Client: The target is an ArsR/SmtB family metalloregulator from Candidatus Accumulibacter: SIVRFDSNALPDRQYFGIVGTMTNTDAVTALAALAQDSRLAIFRLLVNNTPAGLTVGLIAEQLELPAPTLSFHLKTLTHAGLIRTAQEGRFVRCHAAMDRIDALVGFLTDNCCGGHPEICQAREP

The starting design is a 73-residue minibinder: GKKMKKEFIQFFLKALKAIGKDDFTEKEVDAFIEASSREAIIDHIESDARANPGNKEIYEELLEMYLKLIEAQ

Structure prediction before any mutation:
């Protein structure tokens, strides 16, 4: 795998437990991958089925996507780090990378309110 | 025609490889083009271009090839 994982190829930090470690390039890549109706639907479906995930066949069935279209989108989401796949016998099971989306949200909201997050949190219901 | 579509598919693969997406095949790109709307294909090309500004020129050419392809249909 590329993250923990190929540290010799990437000067990286562990994303788990470290807020604000996502680079600007990582964020753009993730946002670009989600900026398409089908890919967003796939990702949200997988989030709603966390932690068990869903097989490729079930995703195709629920979203009524042609298998070639789904395969292309799943590779796009995988390259963006937004989903992970695991072989289960003859089936491939997909999971939303919840740590990656947490990192993205953290990146987008880092240093909010001019560095005074207490101002924003005081308004929350 | 068919020749123009094959050239587009091969260039699409070249663009994907240029941004490190080496695990796509010509068959998969062909299937994606056949199964997807024109808007979805354009969105994908533009999405990859935005995420990879160092490859802007190859993606501009890819989009131009696609627009010529659909205009010929």
């Amino acid at each position: 795998s590329i993250v923990r994982f190929d540290s010799n190829a990437l000067p990286d930090r562990q994303y788990f437990g470290i807020v604000g470690t996502m680079t600007n390039t990582d964020a753009v890549t993730a946002l670009a991958a989600l900026a398409q109706d089908s890919r967003l639907a796939i990702f949200r479906l997988l989030v709603n089925n966390t932690p068990a995930g869903l097989t490729v066949g079930l995703i195709a069935e629920q979203l009524e996507l042609p298998a070639p279209t789904l395969s292309f989108h799943l590779k796009t989401l995988t390259h963006a780090g937004l989903i992970r796949t695991a072989q289960e016998g003859r089936f491939v099971r997909c999971h939303a990378a919840m740590d990656r989306i947490d990192a993205l949200v953290g990146f987008l909201t880092d240093n909010c309110c001019g560095g005074h997050p207490e101002i924003c949190q005081a308004r929350e219901p | 025609g068919k020749k123009m579509k094959k050239e587009f598919i091969q260039f699409f693969l070249k663009a994907l490889k240029a941004i490190g997406k080496d695990d796509f095949t010509e068959k998969e790109v062909d299937a994606f083009i056949e199964a997807s709307s024109r808007e979805a294909i354009i969105d994908h090309i533009e999405s990859d271009a935005r995420a990879n500004p160092g490859n802007k020129e190859i993606y501009e050419e890819l989009l131009e090839m696609y627009l010529k392809l659909i205009e010929a249909q």

What is the site like?

Consultant: It is mostly helical. One stretch of the target includes A32, Q36, D37, S38 and R39, and another includes P66, P68, T69, F72, H73, K75, T76 and H79. The binder gathers F12, F24, V29, F32 and H44 around the target's F72, while its E28 forms a salt bridge with the target's K75. All structures and binding effects here come from calculation, not experiment.

Client: What does L16→F + S36→I do to the binder?

Consultant: It gives a large predicted loss. The binder's L16, in helix 1, grazes the target's F72, and its loop residue S36 grazes the target's T69. The mutant cannot be placed reliably. Extra bulk may be responsible, but neither substitution is isolated.

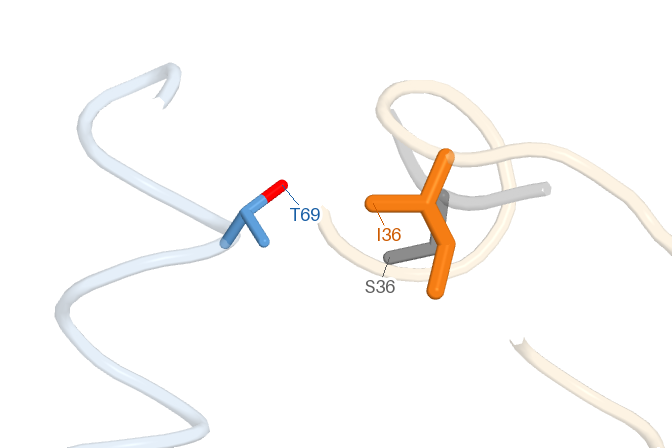
Binder S36→I near target T69, with the old side chain gray, the new one orange and the target blue. Only one of the repeated predictions is pictured each time, with dashes for its possible hydrogen bonds; the text follows the consensus of the predictions, so the two can differ.

Client: And A40→E, in helix 3?

Consultant: That is predicted to bind much more tightly. Alanine only brushes the target's Q36, whereas glutamate hydrogen-bonds to its Q36, S38 and H73 and rests against its T69 and H73. The longer side chain appears to reach unused polar partners. This mutant becomes the current lead.

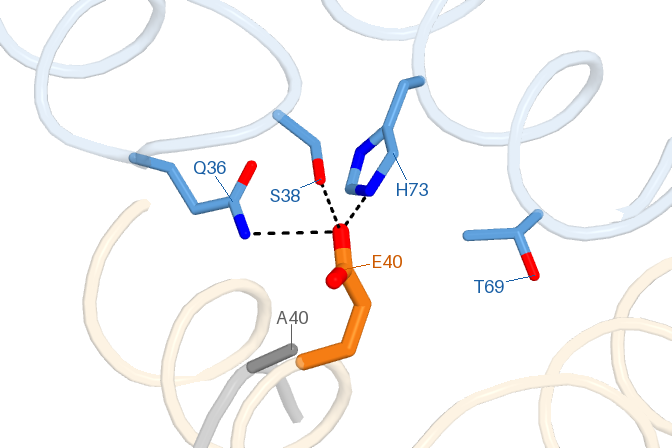
Binder A40→E with target Q36, S38, T69 and H73.

Client: What about R38→P, in the same helix?

Consultant: Predicted binding is about the same. Neither residue keeps contact with the target, so the current lead stays.

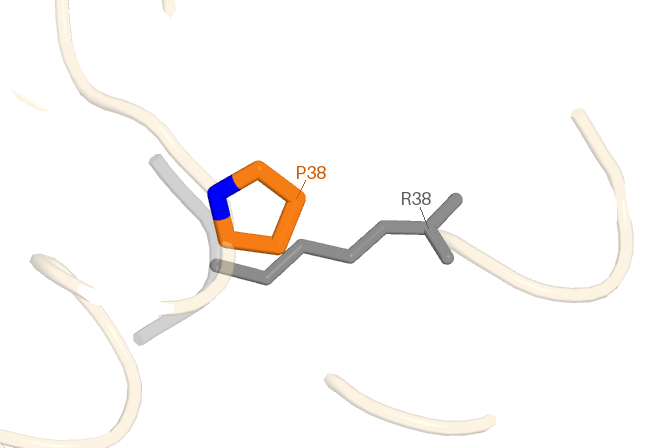
Binder R38→P, with no target residue close enough to draw.

Client: How does S36→L + E40→Y fare?

Consultant: The calculation strongly disfavors it. In the current lead, S36 hydrogen-bonds to the target's T69, and E40 to the target's Q36, S38 and H73. No dependable pose emerges for the mutant. Leucine cannot make serine's bond, and tyrosine is bulky and uncharged, so either could contribute.

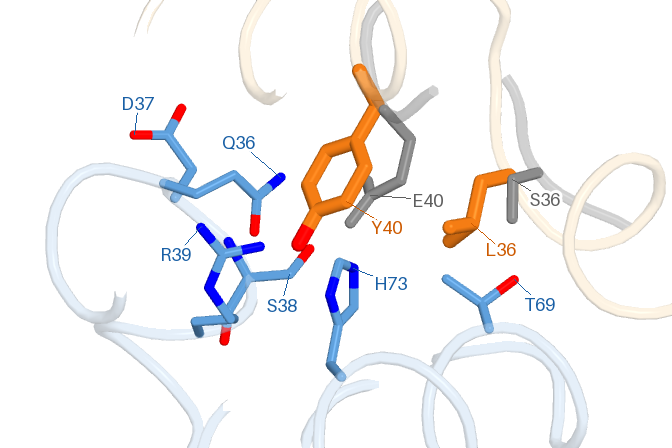
Binder S36→L + E40→Y laid onto the earlier pose, with target Q36, D37, S38, R39, T69 and H73.

Client: What happens with F32→E, in helix 2?

Consultant: It is predicted to diminish binding. The binder's phenylalanine lies against the target's T69, F72 and H73. Glutamate still touches that F72 and hydrogen-bonds to that H73, but the pose shifts, and the binder loses its F12 contact and S36 hydrogen bond. A polar bond seems a poor trade for the ring's broad surface.

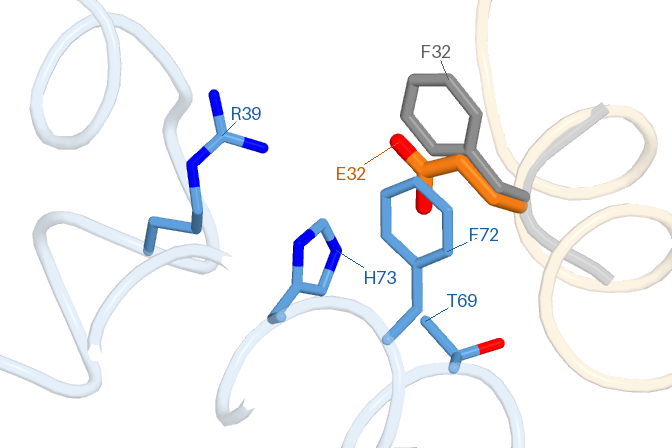
Binder F32→E with target R39, T69, F72 and H73, the old binder laid onto the new pose.

Client: And E28→N, also in helix 2?

Consultant: The mutant is predicted to bind much more weakly. Short, neutral asparagine gives up the salt bridge and only skims the target's F72 and K75. The binder's D23 trades its backbone hydrogen bond to that lysine for a salt bridge, which apparently does not compensate.

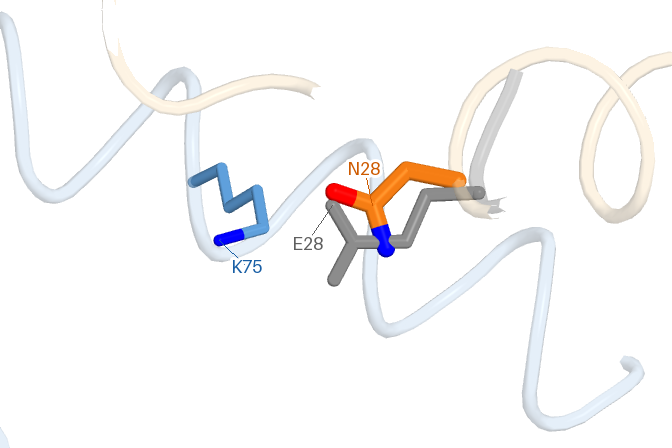
Binder E28→N with target K75.

Client: What does H44→L + E61→K give?

Consultant: A predicted gain. The binder's H44, in helix 3, touches the target's F72 and T76 and hydrogen-bonds to its R39. Leucine keeps only the F72 contact, and the binder's D48 now forms a salt bridge with that arginine. Position 61, in helix 4, stays clear of the target. A nonpolar neighbor may suit the target's ring, though the credit cannot be divided. Both substitutions enter the current lead.

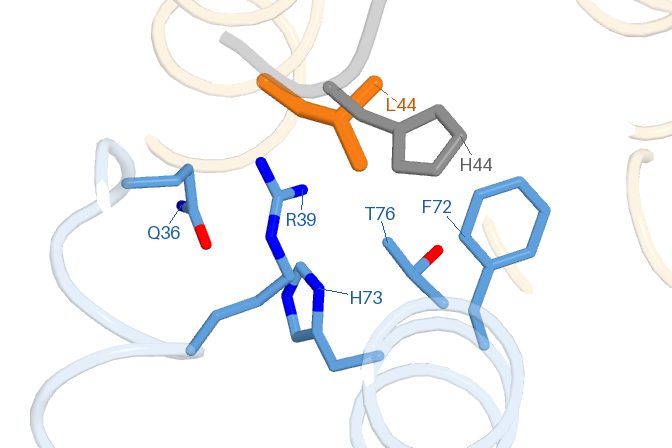
Binder H44→L with target Q36, R39, F72, H73 and T76.

Client: How about E28→Q?

Consultant: It is disfavored by the calculation. Glutamine matches glutamate's length but merely grazes the target's F72. The salt bridge to the target's K75 disappears and the pose shifts. Together with the asparagine result, this suggests that the charge matters.

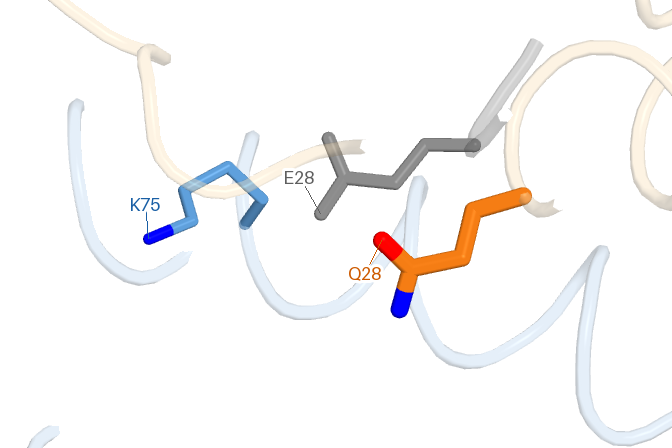
Binder E28→Q with target K75.

Client: And D43→E, in helix 3?

Consultant: The predicted loss is large. Aspartate hydrogen-bonds to the target's Q36 but sits near the like charge of its D37. Glutamate touches that glutamine without the bond and forms a salt bridge with the target's R39, while the binder's E40 loses its contacts with target Q36 and T69. The longer side chain may unsettle the surrounding network.

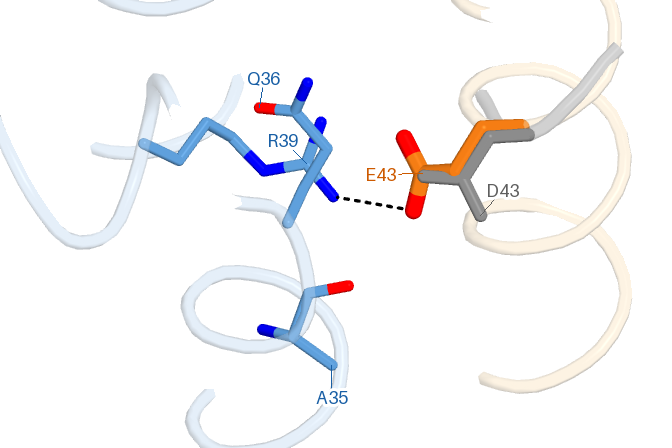
Binder D43→E with target A35, Q36 and R39, the old binder laid onto the new pose.

Client: What about D43→N?

Consultant: That is predicted to boost binding. Asparagine keeps the hydrogen bond to the target's Q36 and adds bonds to the side chain and backbone of its D37. An amide of similar size probably turns repulsion into attraction. N43 joins the current lead.

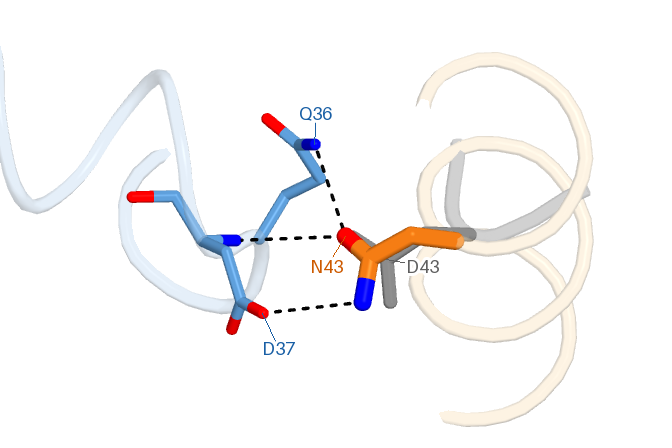
Binder D43→N with target Q36 and D37.

Client: How does E28→W do?

Consultant: It is predicted to bind far more weakly, and its placement is uncertain. Tryptophan cannot form the salt bridge with the target's K75, and its bulk may be an added burden.

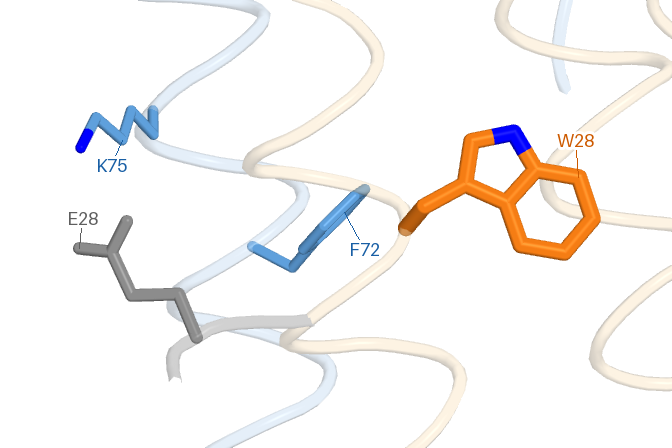
Binder E28→W laid onto the earlier pose, with target F72 and K75.

Client: And F32→E + L44→N?

Consultant: The calculation strongly disfavors the pair. The binder's E32 retains the target's F72 but loses its T69 and H73. The binder's N44 leaves that ring and hydrogen-bonds to the target's R39, and the pose shifts. Making both neighbors of the ring polar plausibly spoils its nonpolar surroundings, though L44→N is not isolated.

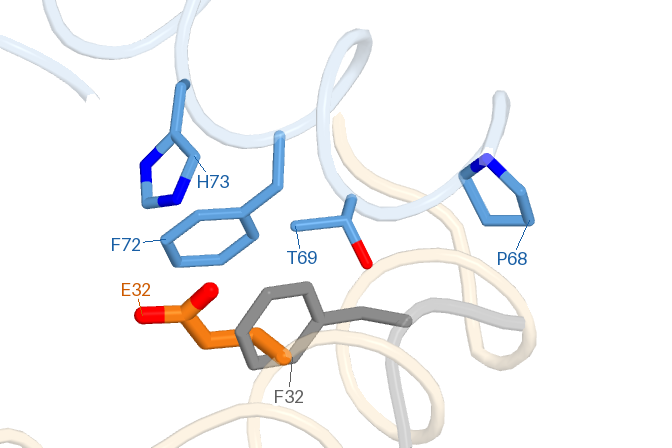
Binder F32→E with target P68, T69, F72 and H73.

Client: What does Y59→F do, in helix 4?

Consultant: Predicted binding is essentially unchanged. Neither ring has a lasting target contact, so the hydroxyl seems unimportant to the interface. The current lead keeps tyrosine.

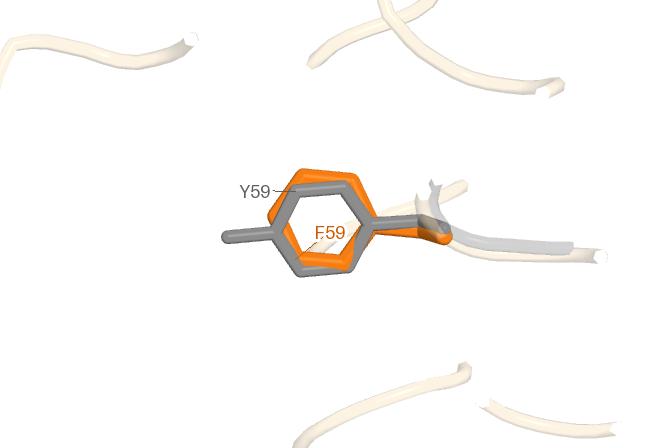
Binder Y59→F, with no target residue within drawing range.

Client: What about R38→P on the current lead?

Consultant: Again the calculation is indifferent. This binder position still does not engage the target, and arginine stays.

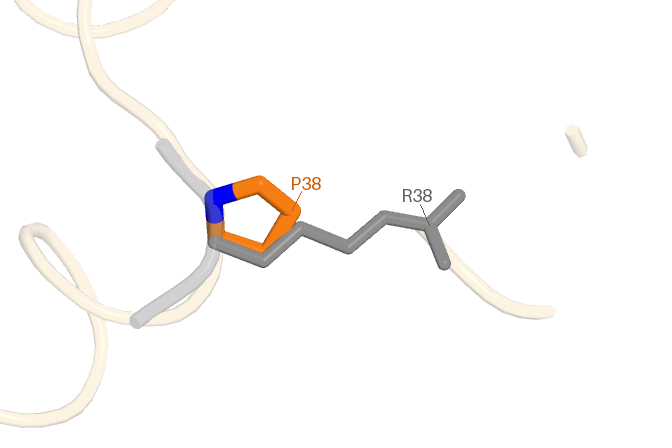
Binder R38→P, with no target residue near enough to show.

Client: And G1→D, at the N terminus?

Consultant: There is no clear predicted change, and it is not kept. Neither residue holds on to the target. The binder's N43 loses its bond to the backbone of the target's D37, without an evident cost.

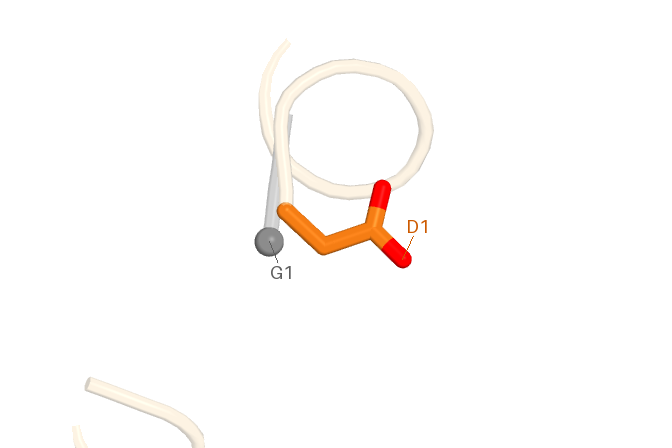
Binder G1→D, with no target residue close enough to draw.

Client: How does D23→E + A35→Y fare?

Consultant: It is predicted to diminish binding sharply. The binder's loop residue D23 makes a backbone hydrogen bond with the target's K75 and touches its H79. The binder's A35, in helix 2, nestles against the target's P66 and P68. The mutant has no trustworthy pose. Tyrosine may crowd the prolines, but the longer acid could also contribute.

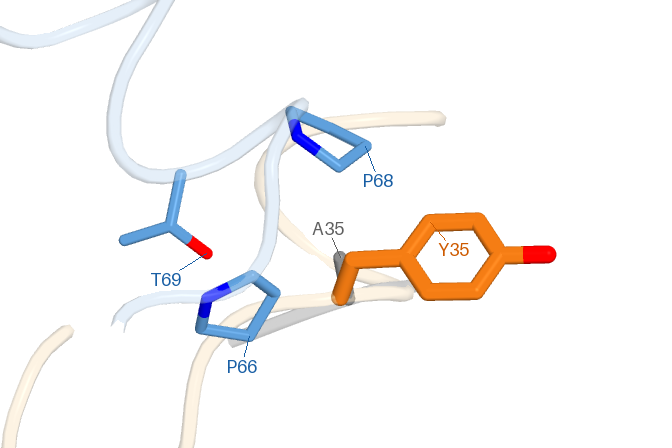
Binder A35→Y laid onto the earlier pose, with target P66, P68 and T69.

Client: And F32→M + A72→E?

Consultant: That is a predicted loss. Methionine keeps contact with the target's F72 but not its T69 or H73. The binder's position 72, in helix 4, stays off the interface. Losing the ring is the likelier cause, as F32→E also suggests, although this pairing cannot prove it.

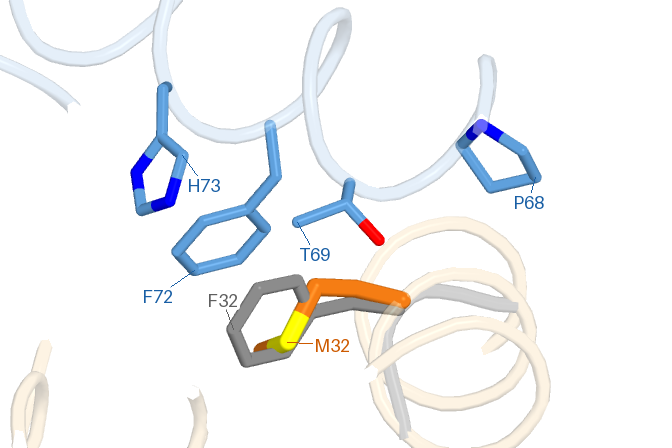
Binder F32→M with target P68, T69, F72 and H73.

Client: What comes of E40→A + N43→E?

Consultant: The mutant is predicted to bind much more weakly. Alanine loses the hydrogen bonds to the target's Q36, S38 and H73. The binder's E43 still bonds to that glutamine, but brings negative charge back beside the target's D37. Both changes plausibly hurt.

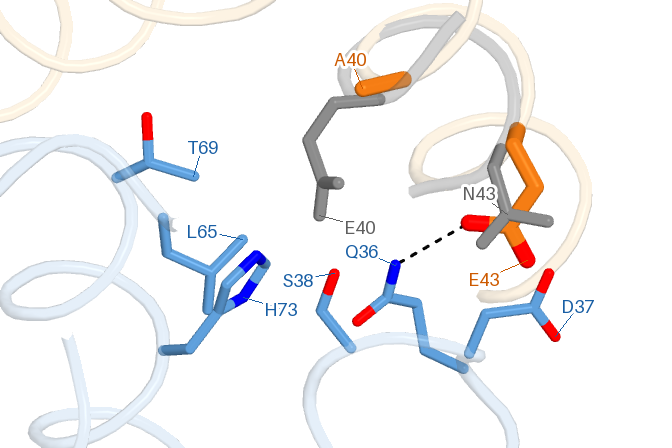
Binder E40→A + N43→E with target Q36, D37, S38, L65, T69 and H73.

Client: And E40→A alone?

Consultant: It also gives a large predicted loss. Alanine has no stable target contact, and the binder's N43 no longer rests against the target's D37. Removing this glutamate is therefore costly in the calculation even without N43→E.

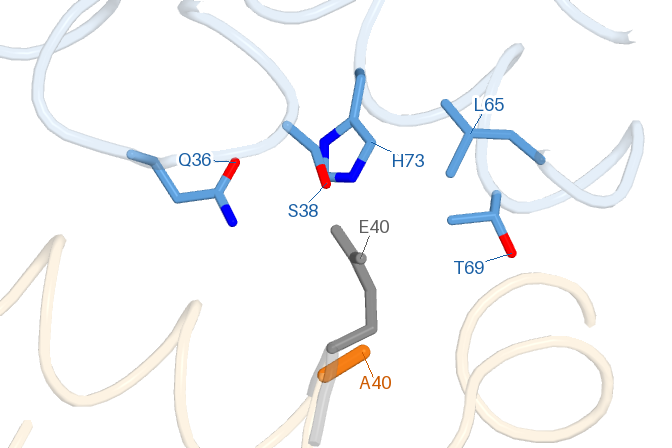
Binder E40→A with target Q36, S38, L65, T69 and H73.

Client: Which design is best overall?

Consultant: The current lead, carrying A40→E + D43→N + H44→L + E61→K: GKKMKKEFIQFFLKALKAIGKDDFTEKEVDAFIEASSREEIINLIESDARANPGNKEIYEKLLEMYLKLIEAQ

It is predicted to bind much more tightly than the starting design, and its interface is modelled with confidence.

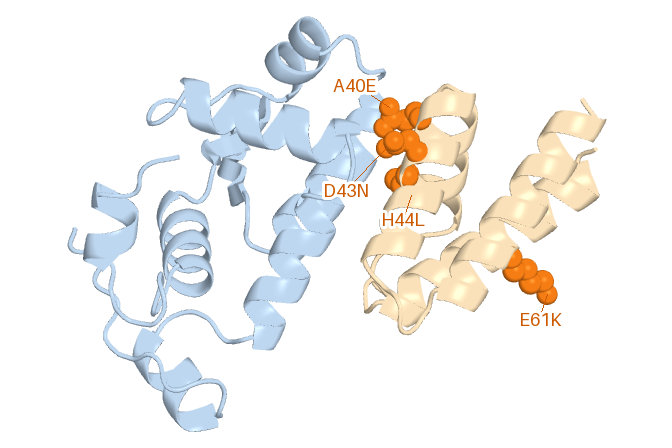
The final complex, with the target pale blue, the binder pale orange and the side chains that differ from the start as orange spheres.

Client: So what does this target want from a binder?

Consultant: The predictions favor a nonpolar cluster around the target's F72, with well-matched polar groups on either side. The binder's F12, L16, F24, F32 and L44 form that cluster. Phenylalanine at 32 does better than the mutants with glutamate or methionine, while the support for leucine at 44 comes only from paired substitutions.

On one side, they favor glutamate at binder position 28, opposite the target's K75. On the other, they favor glutamate at 40, reaching the target's Q36, S38 and H73, and a short neutral amide at 43, beside its D37. The binder's D48 also pairs with the target's R39.

The calculation argues against removing either glutamate, placing an acid at 43 or making the cluster polar. Small residues look safer at binder positions 35 and 36, though larger ones appear only in paired substitutions. The lone substitutions at binder positions 1, 38 and 59, away from the target, make little predicted difference.